# Mutating a nanobody against a bacterial polyketide cyclase / dehydrase

The binder covers a patch of helix, loops and strands on a bacterial protein of the polyketide cyclase / dehydrase and lipid transport family. The sequence shown may be a single domain of that protein.

Target: MSVISFKCTVQAPIENIWKTLMDEVEHPDAYNNGILGVSILERFHDGVLRSVKVPDADVREKVLYDYENKTVESKLVGHPSLVGVIRKVISPNIEDPQSHILESHIEWETIDDRVDGMIRRNMESFITKGLERVKERAEAIQA

Starting nanobody: DVQLVESGGGLVQPGGSLRLSCAASESTISKKVFAWYRQGPGEQRELVAVIFPLNFALYADSVKGRFTISRDNAKNMVYLLMSNLRPEDTAVYYCNRVGGGPWGQGTQVTVSS

The two are predicted to dock like this:
Amino acid sequence: MSVISFKCTVQAPIENIWKTLMDEVEHPDAYNNGILGVSILERFHDGVLRSVKVPDADVREKVLYDYENKTVESKLVGHPSLVGVIRKVISPNIEDPQSHILESHIEWETIDDRVDGMIRRNMESFITKGLERVKERAEAIQA
Amino acid sequence: DVQLVESGGGLVQPGGSLRLSCAASESTISKKVFAWYRQGPGEQRELVAVIFPLNFALYADSVKGRFTISRDNAKNMVYLLMSNLRPEDTAVYYCNRVGGGPWGQGTQVTVSS
């Protein structure tokens, strides 16, 4: 498995960060310009199955959220050659209790050095922009 | 293993376009991962674009927005459409199945002002 992680500090109550992550689940196109649209195909009590439109492709994901552990997991489903998961976690910032750590972990099944390098570079830009947008929106929410 | 033959290269002016073709000898390519690579003079071969099943595609930063990888499963063809070509795109271009066998001879693209 190949893994990359990115994190940021979010100056907001945990509930505002969670609300923003739930908004991102429903409207990922509002958090990344590379996403052209979204369709919620099925809803569960703890998640959704969604189709995310990007240039020339639809990406199907099973998203599960766990409020107790403050995690949101998006798993790529139904793809013949790619296996991948994005997991977001909110954790306390022990050094600043008024802020939290938002971390995104991306895992995929290793393919080869060159292709994995390309995946890493493309995912880095995609994920860091998404985290910045979540941070921006969560920090803008008034209590 | 898939045997691949590249074609479509040539001499083009900056700003021009070319479509490269990659013919596969196998009868089915729809579930396989293909990529275009290039090697400039004195340089190492670099990955330019990759196409996964269901048309998911990724690109090197240097070609995003200018190049498009695609496939025609009925014809067993993989393509690279290159637009707004620059002198630094000059290279021998190769296609291969990701995890595949030996490199083909490639097709030369020369962008000359």
């Amino acid at each position: 498995m190949s893994v990359i992680s990115f994190k940021c500090t979010v100056q907001a109550p945990i509930e505002n960060i969670w609300k923003t992550l739930m908004d991102e689940v429903e409207h990922p196109d509002a958090y990344n310009n590379g996403i052209l649209g979204v369709s919620i195909l099925e809803r569960f009590h703890d998640g959704v199955l969604r189709s995310v439109k990007v240039p020339d492709a639809d990406v199907r994901e099973k998203v599960l959220y766990d409020y107790e552990n403050k995690t949101v997991e998006s798993k790529l489903v139904g793809h013949p050659s790619l296996v991948g998961v994005i997991r977001k976690v909110i954790s306390p910032n022990i050094e600043d209790p008024q802020s939290h750590i938002l971390e995104s972990h991306i895992e995929w099944e290793t393919i080869d050095d060159r292709v994995d390098g390309m995946i890493r570079r493309n995912m880095e830009s995609f994920i860091t922009k998404g985290l910045e947008r979540v941070k921006e929106r969560a920090e803008a929410i008034q209590a | 293993d898939v045997q691949l033959v590249e074609s479509g290269g040539g001499l083009v002016q900056p700003g021009g376009s070319l479509r490269l073709s990659c013919a596969a000898s196998e009868s089915t390519i729809s579930k396989k991962v293909f990529a275009w690579y290039r090697q400039g003079p004195g340089e190492q071969r670099e990955l330019v674009a990759v196409i996964f099943p269901l048309n998911f595609a990724l690109y090197a930063d240097s070609v995003k927005g200018r190049f498009t990888i695609s496939r025609d499963n009925a014809k067993n063809m993989v393509y690279l459409l290159m637009s707004n070509l620059r002198p630094e795109d000059t290279a021998v271009y190769y296609c291969n199945r990701v995890g595949g066998g030996p490199w083909g001879q490639g097709t030369q693209v020369t962008v000359s002002s």

Numbering is sequential along each chain, with no antibody scheme applied. All structures and outcomes here are computed predictions, and none comes from an experiment.

At the start, the target's helix meets binder Tyr37, Leu47, Leu58 and Val98, and its Asn122 hydrogen-bonds to binder Tyr59 and Lys64. The binder's CDR2 lies along the target loop from His79 to Leu82. Each variant is built on and compared with the template, the best design so far.

## T28N and L54G

When T28N and L54G are applied, predicted binding weakens sharply. Binder Thr28 has no steady target contact, whereas Leu54 rests on target His79 and Pro80. The variant cannot be placed reliably. Losing the leucine side chain is the likelier cause, though the pair does not isolate it.

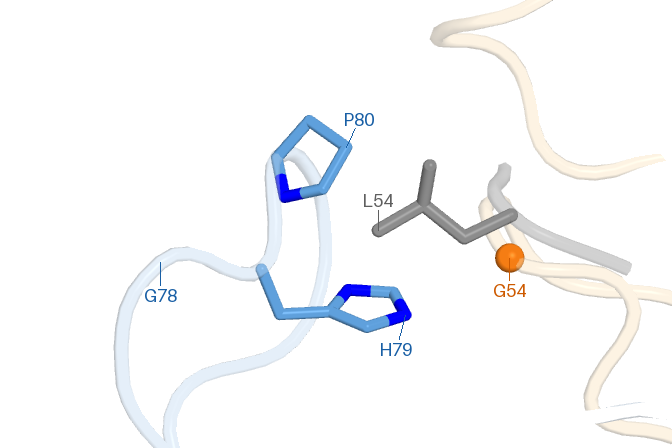
L54G near target Gly78, His79 and Pro80, with the old side chain gray, the new one orange and target residues blue. In every panel, a dashed line is a polar contact in that particular model; some don't hold up in repeat predictions, and the text doesn't count them.

## P53Y

Were the binder to take on P53Y, the predicted result would be a large loss of binding. Pro53 fits against target His79, Pro80 and Ser81 and makes a backbone hydrogen bond to His79. Tyrosine yields no dependable pose, perhaps because it is bulkier and lacks proline's hold on the loop's shape.

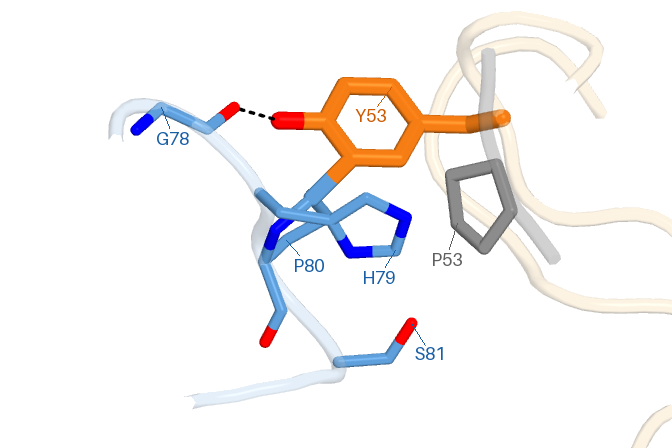
P53Y near target Gly78, His79, Pro80 and Ser81.

## G99K

G99K helps predicted binding. In CDR3, Gly99 only grazes target Asp112, while lysine lies against target Ile111 and hydrogen-bonds to its backbone. A long aliphatic stem with a donor at its tip plausibly reaches surface that glycine leaves unused. G99K enters the template.

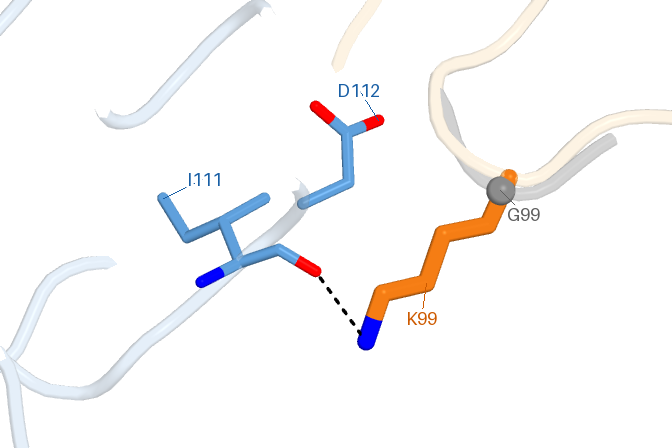
G99K near target Ile111 and Asp112.

## L54H

For L54H, predicted affinity is far down. Histidine keeps the leucine's contact with target His79 but gives up Pro80. Binder Phe56 also leaves target Leu82, although Val50 gains target Met118. A flat, polar ring seems to suit this loop less well than leucine does.

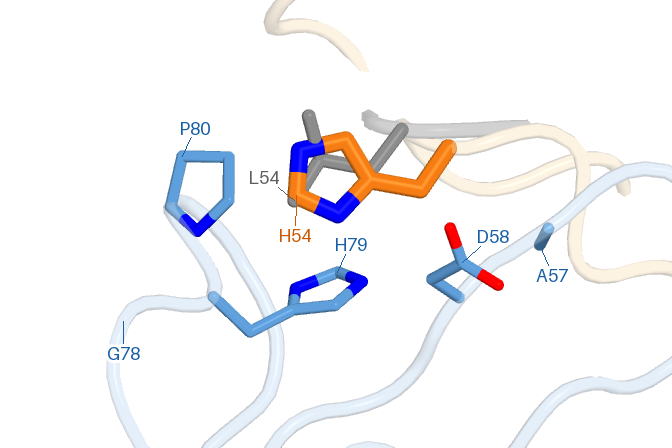
L54H near target Ala57, Asp58, Gly78, His79 and Pro80.

## L58V

The L58V variant is predicted to bind much more weakly than the template. Valine touches the same helix residues as leucine, target Met118, Ile119 and Asn122, and binder Lys31 and Phe52 even gain contacts. The contacts do not explain the loss; the shorter side chain may fill the space less snugly.

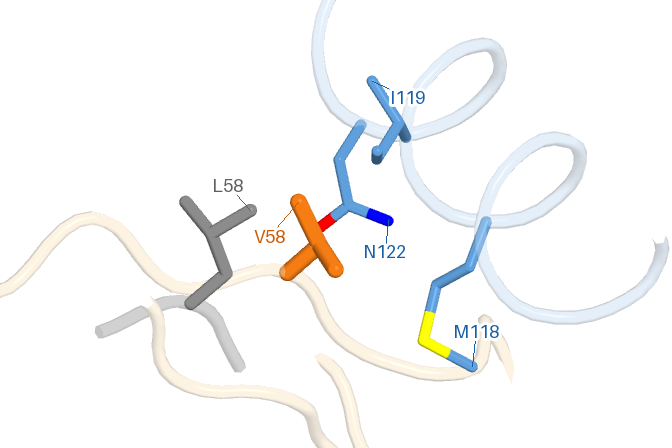
L58V near target Met118, Ile119 and Asn122.

## S30D and L54G

With S30D and L54G, the modelled interaction weakens greatly. Neither serine nor aspartate at position 30 steadily touches the target. Gly54 loses target Pro80 and only brushes Ala57, Asp58 and His79. Binder Phe56 leaves target Leu82, while Arg45 gains a backbone hydrogen bond to target Arg114. Suspicion again falls on the missing leucine.

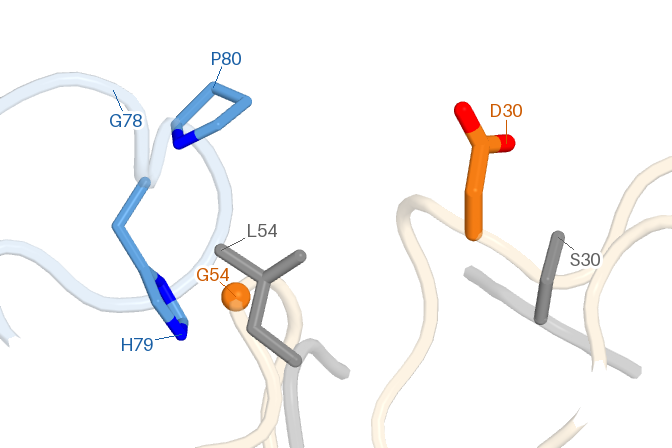
L54G and S30D, with target Gly78, His79 and Pro80.

## V33T and F56Y

Taking on V33T and F56Y brings an improvement in predicted binding. Position 33 skims target Ser81 before and after. Phe56 touches only target Leu82, whereas Tyr56 also reaches Ala57, Val59, Leu76 and His79 and hydrogen-bonds to the Asp58 backbone. Binder Pro53 loses its packing on target Ser81, and Lys99 its packing on Ile111. Tyrosine's wider reach may explain the gain, but neither mutation is tested alone. Both enter the template.

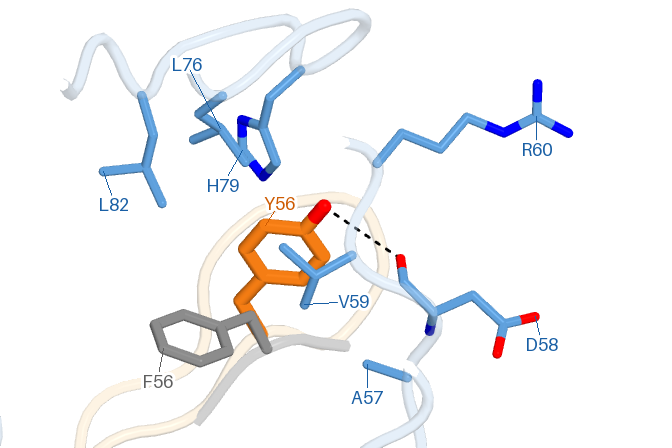
F56Y near target Ala57, Asp58, Val59, Arg60, Leu76, His79 and Leu82.

## K32Y

K32Y hurts predicted binding badly. Lys32 in CDR1 has no steady target contact, yet the tyrosine variant finds no convincing position on the target. No lost contact accounts for this, and an indirect effect on loop shape is only a possibility.

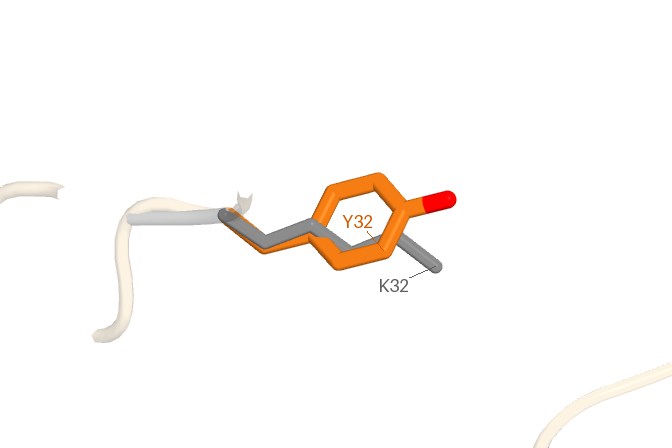
K32Y laid onto the template's pose, with no target residue close enough to draw.

## L54Q and N55L

For L54Q with N55L, computed affinity drops steeply. Gln54 keeps target His79 and hydrogen-bonds to the Gly78 backbone, but loses Pro80. Position 55 stays at the fringe of target Asp56 and Ala57. Binder Thr33 gains a hydrogen bond to target Ser81, and Phe52 trades target Val115 for His79. The new hydrogen bonds apparently cannot make up for the lost nonpolar packing.

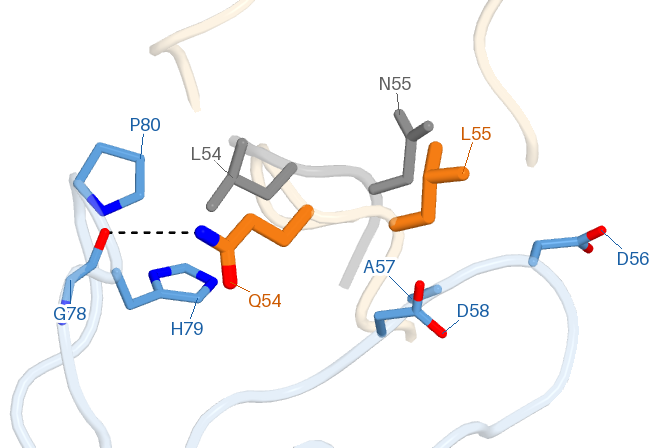
L54Q and N55L near target Asp56, Ala57, Asp58, Gly78, His79 and Pro80.

## P53I and L54I

The variant with P53I and L54I is a far weaker predicted binder than the template. Both original residues sit on target His79 and Pro80, and with isoleucines the binding mode becomes uncertain. Nonpolar character alone seems insufficient here, though either mutation could be responsible.

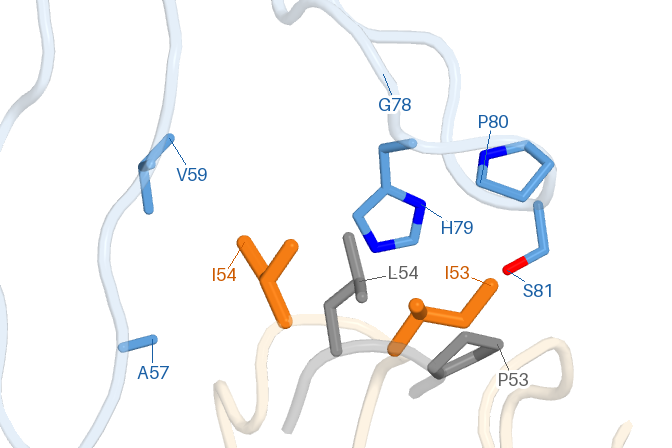
P53I and L54I near target Ala57, Val59, Gly78, His79, Pro80 and Ser81.

## T28N

When T28N is applied alone, predicted binding stays about the same. Neither threonine nor asparagine engages the target steadily. This supports L54G as the cause of the loss when the two are paired, although the template has since changed. Thr28 stays.

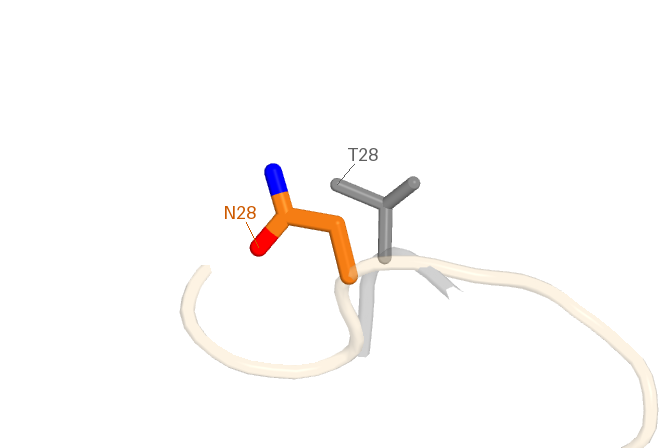
T28N, with no target residue close enough to draw.

## L54N and Y56S

Were the binder to adopt L54N and Y56S, a large loss of binding would be expected. Small polar side chains replace the leucine on target His79 and Pro80 and the tyrosine spanning target Ala57, Val59 and Leu82. No reliable pose emerges, plausibly because too much nonpolar surface goes at once.

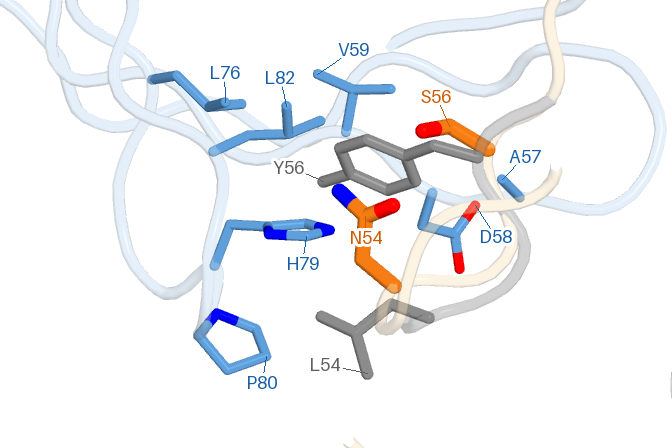
L54N and Y56S laid onto the template's pose, near target Ala57, Asp58, Val59, Leu76, His79, Pro80 and Leu82.

## L58W

L58W severely harms predicted binding. Leu58 nestles against target Met118, Ile119 and Asn122, but tryptophan leaves the complex without a trustworthy arrangement. Since the smaller valine also fares poorly, this spot on the helix appears selective for size and shape.

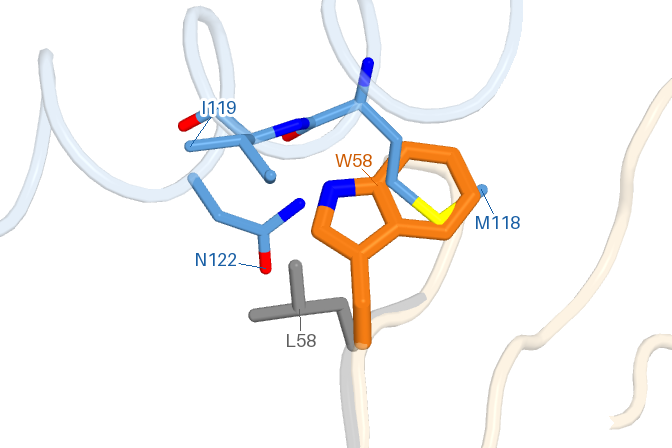
L58W laid onto the template's pose, near target Met118, Ile119 and Asn122.

## T33Y and F52W

For T33Y with F52W, predicted affinity falls a long way. Thr33 only skirts target Ser81, while Phe52 sits among target Leu82, Ile111 and Val115. The variant has no well-defined pose. Both side chains grow, so crowding is plausible, but their effects cannot be separated.

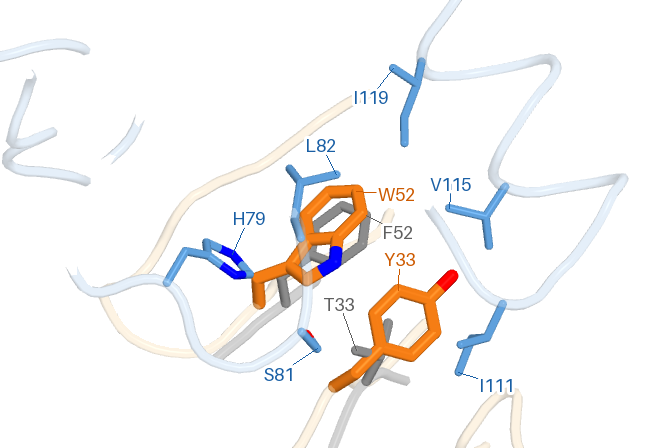
T33Y and F52W near target His79, Ser81, Leu82, Ile111, Val115 and Ile119.

## P53V and Y56F

The variant with P53V and Y56F is predicted to be much weaker than the template. Val53 keeps the backbone hydrogen bond to target His79 and the contact with Pro80, but stops packing against His79. Phe56 loses tyrosine's hydrogen bond and broad packing, merely grazing target Ala57. Binder Lys99 regains target Ile111. Either mutation may contribute to the loss.

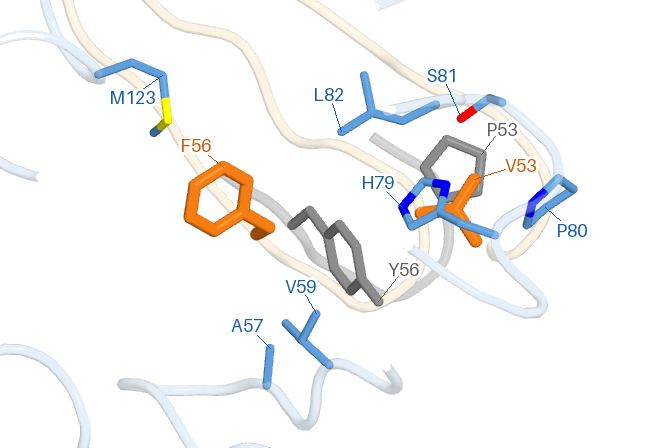
P53V and Y56F near target Ala57, Val59, His79, Pro80, Ser81, Leu82 and Met123.

## Y56L and G101S

When Y56L and G101S are applied, predicted binding strengthens. Leu56 gives up tyrosine's hydrogen bond and close packing, and only lightly touches target Val54, Ala57, Val59 and Leu82. Position 101 has no steady contact as glycine or serine. Elsewhere, binder Tyr37 returns to target Arg114, Pro53 to Ser81 and Lys99 to Ile111. A smaller residue at 56 may let the rest of the interface settle, but the credit cannot be divided. Both mutations are kept.

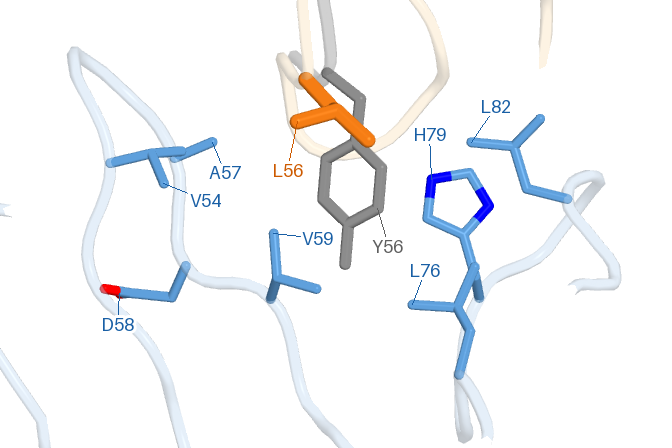
Y56L near target Val54, Ala57, Asp58, Val59, Leu76, His79 and Leu82.

## The resulting design

The best design carries V33T, F56L, G99K and G101S relative to the start. It is predicted to bind far better than the starting nanobody, and its modelled interface is confident.

Final nanobody: DVQLVESGGGLVQPGGSLRLSCAASESTISKKTFAWYRQGPGEQRELVAVIFPLNLALYADSVKGRFTISRDNAKNMVYLLMSNLRPEDTAVYYCNRVKGSPWGQGTQVTVSS

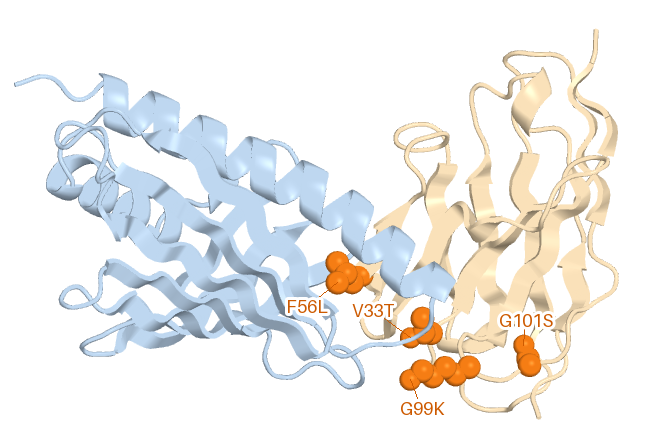
The final complex, with the target pale blue, the binder pale orange and side chains that differ from the start as orange spheres.

## What this target wants

The predictions favor nonpolar cover for the target helix. Binder Leu47, Val50, Leu58 and Val98 lie over target Val115, Met118 and Ile119, and Phe52 links the helix to target Leu82 and Ile111. Binder Tyr37 rests on target Arg114, while the Tyr59 backbone and Lys64 hydrogen-bond to target Asn122. At position 58, leucine is preferred to both the smaller valine and the larger tryptophan.

Against target His79 and Pro80, the predictions favor binder Pro53 and Leu54. Every variant that replaces either fares far worse, although only P53Y and L54H are tested alone.

Gains come at the edges. Lysine at 99, reaching target Ile111, is the only improvement traced to a single mutation. Tyrosine and leucine at 56 each appear in an improved variant, so a hydrogen bond there seems optional.

The predictions argue against glycine or polar residues at 54, and against larger aromatics at 32, 53 and 58, or at 33 and 52 together. New contacts do not by themselves signal a better design, especially when they come at the expense of the existing nonpolar fit.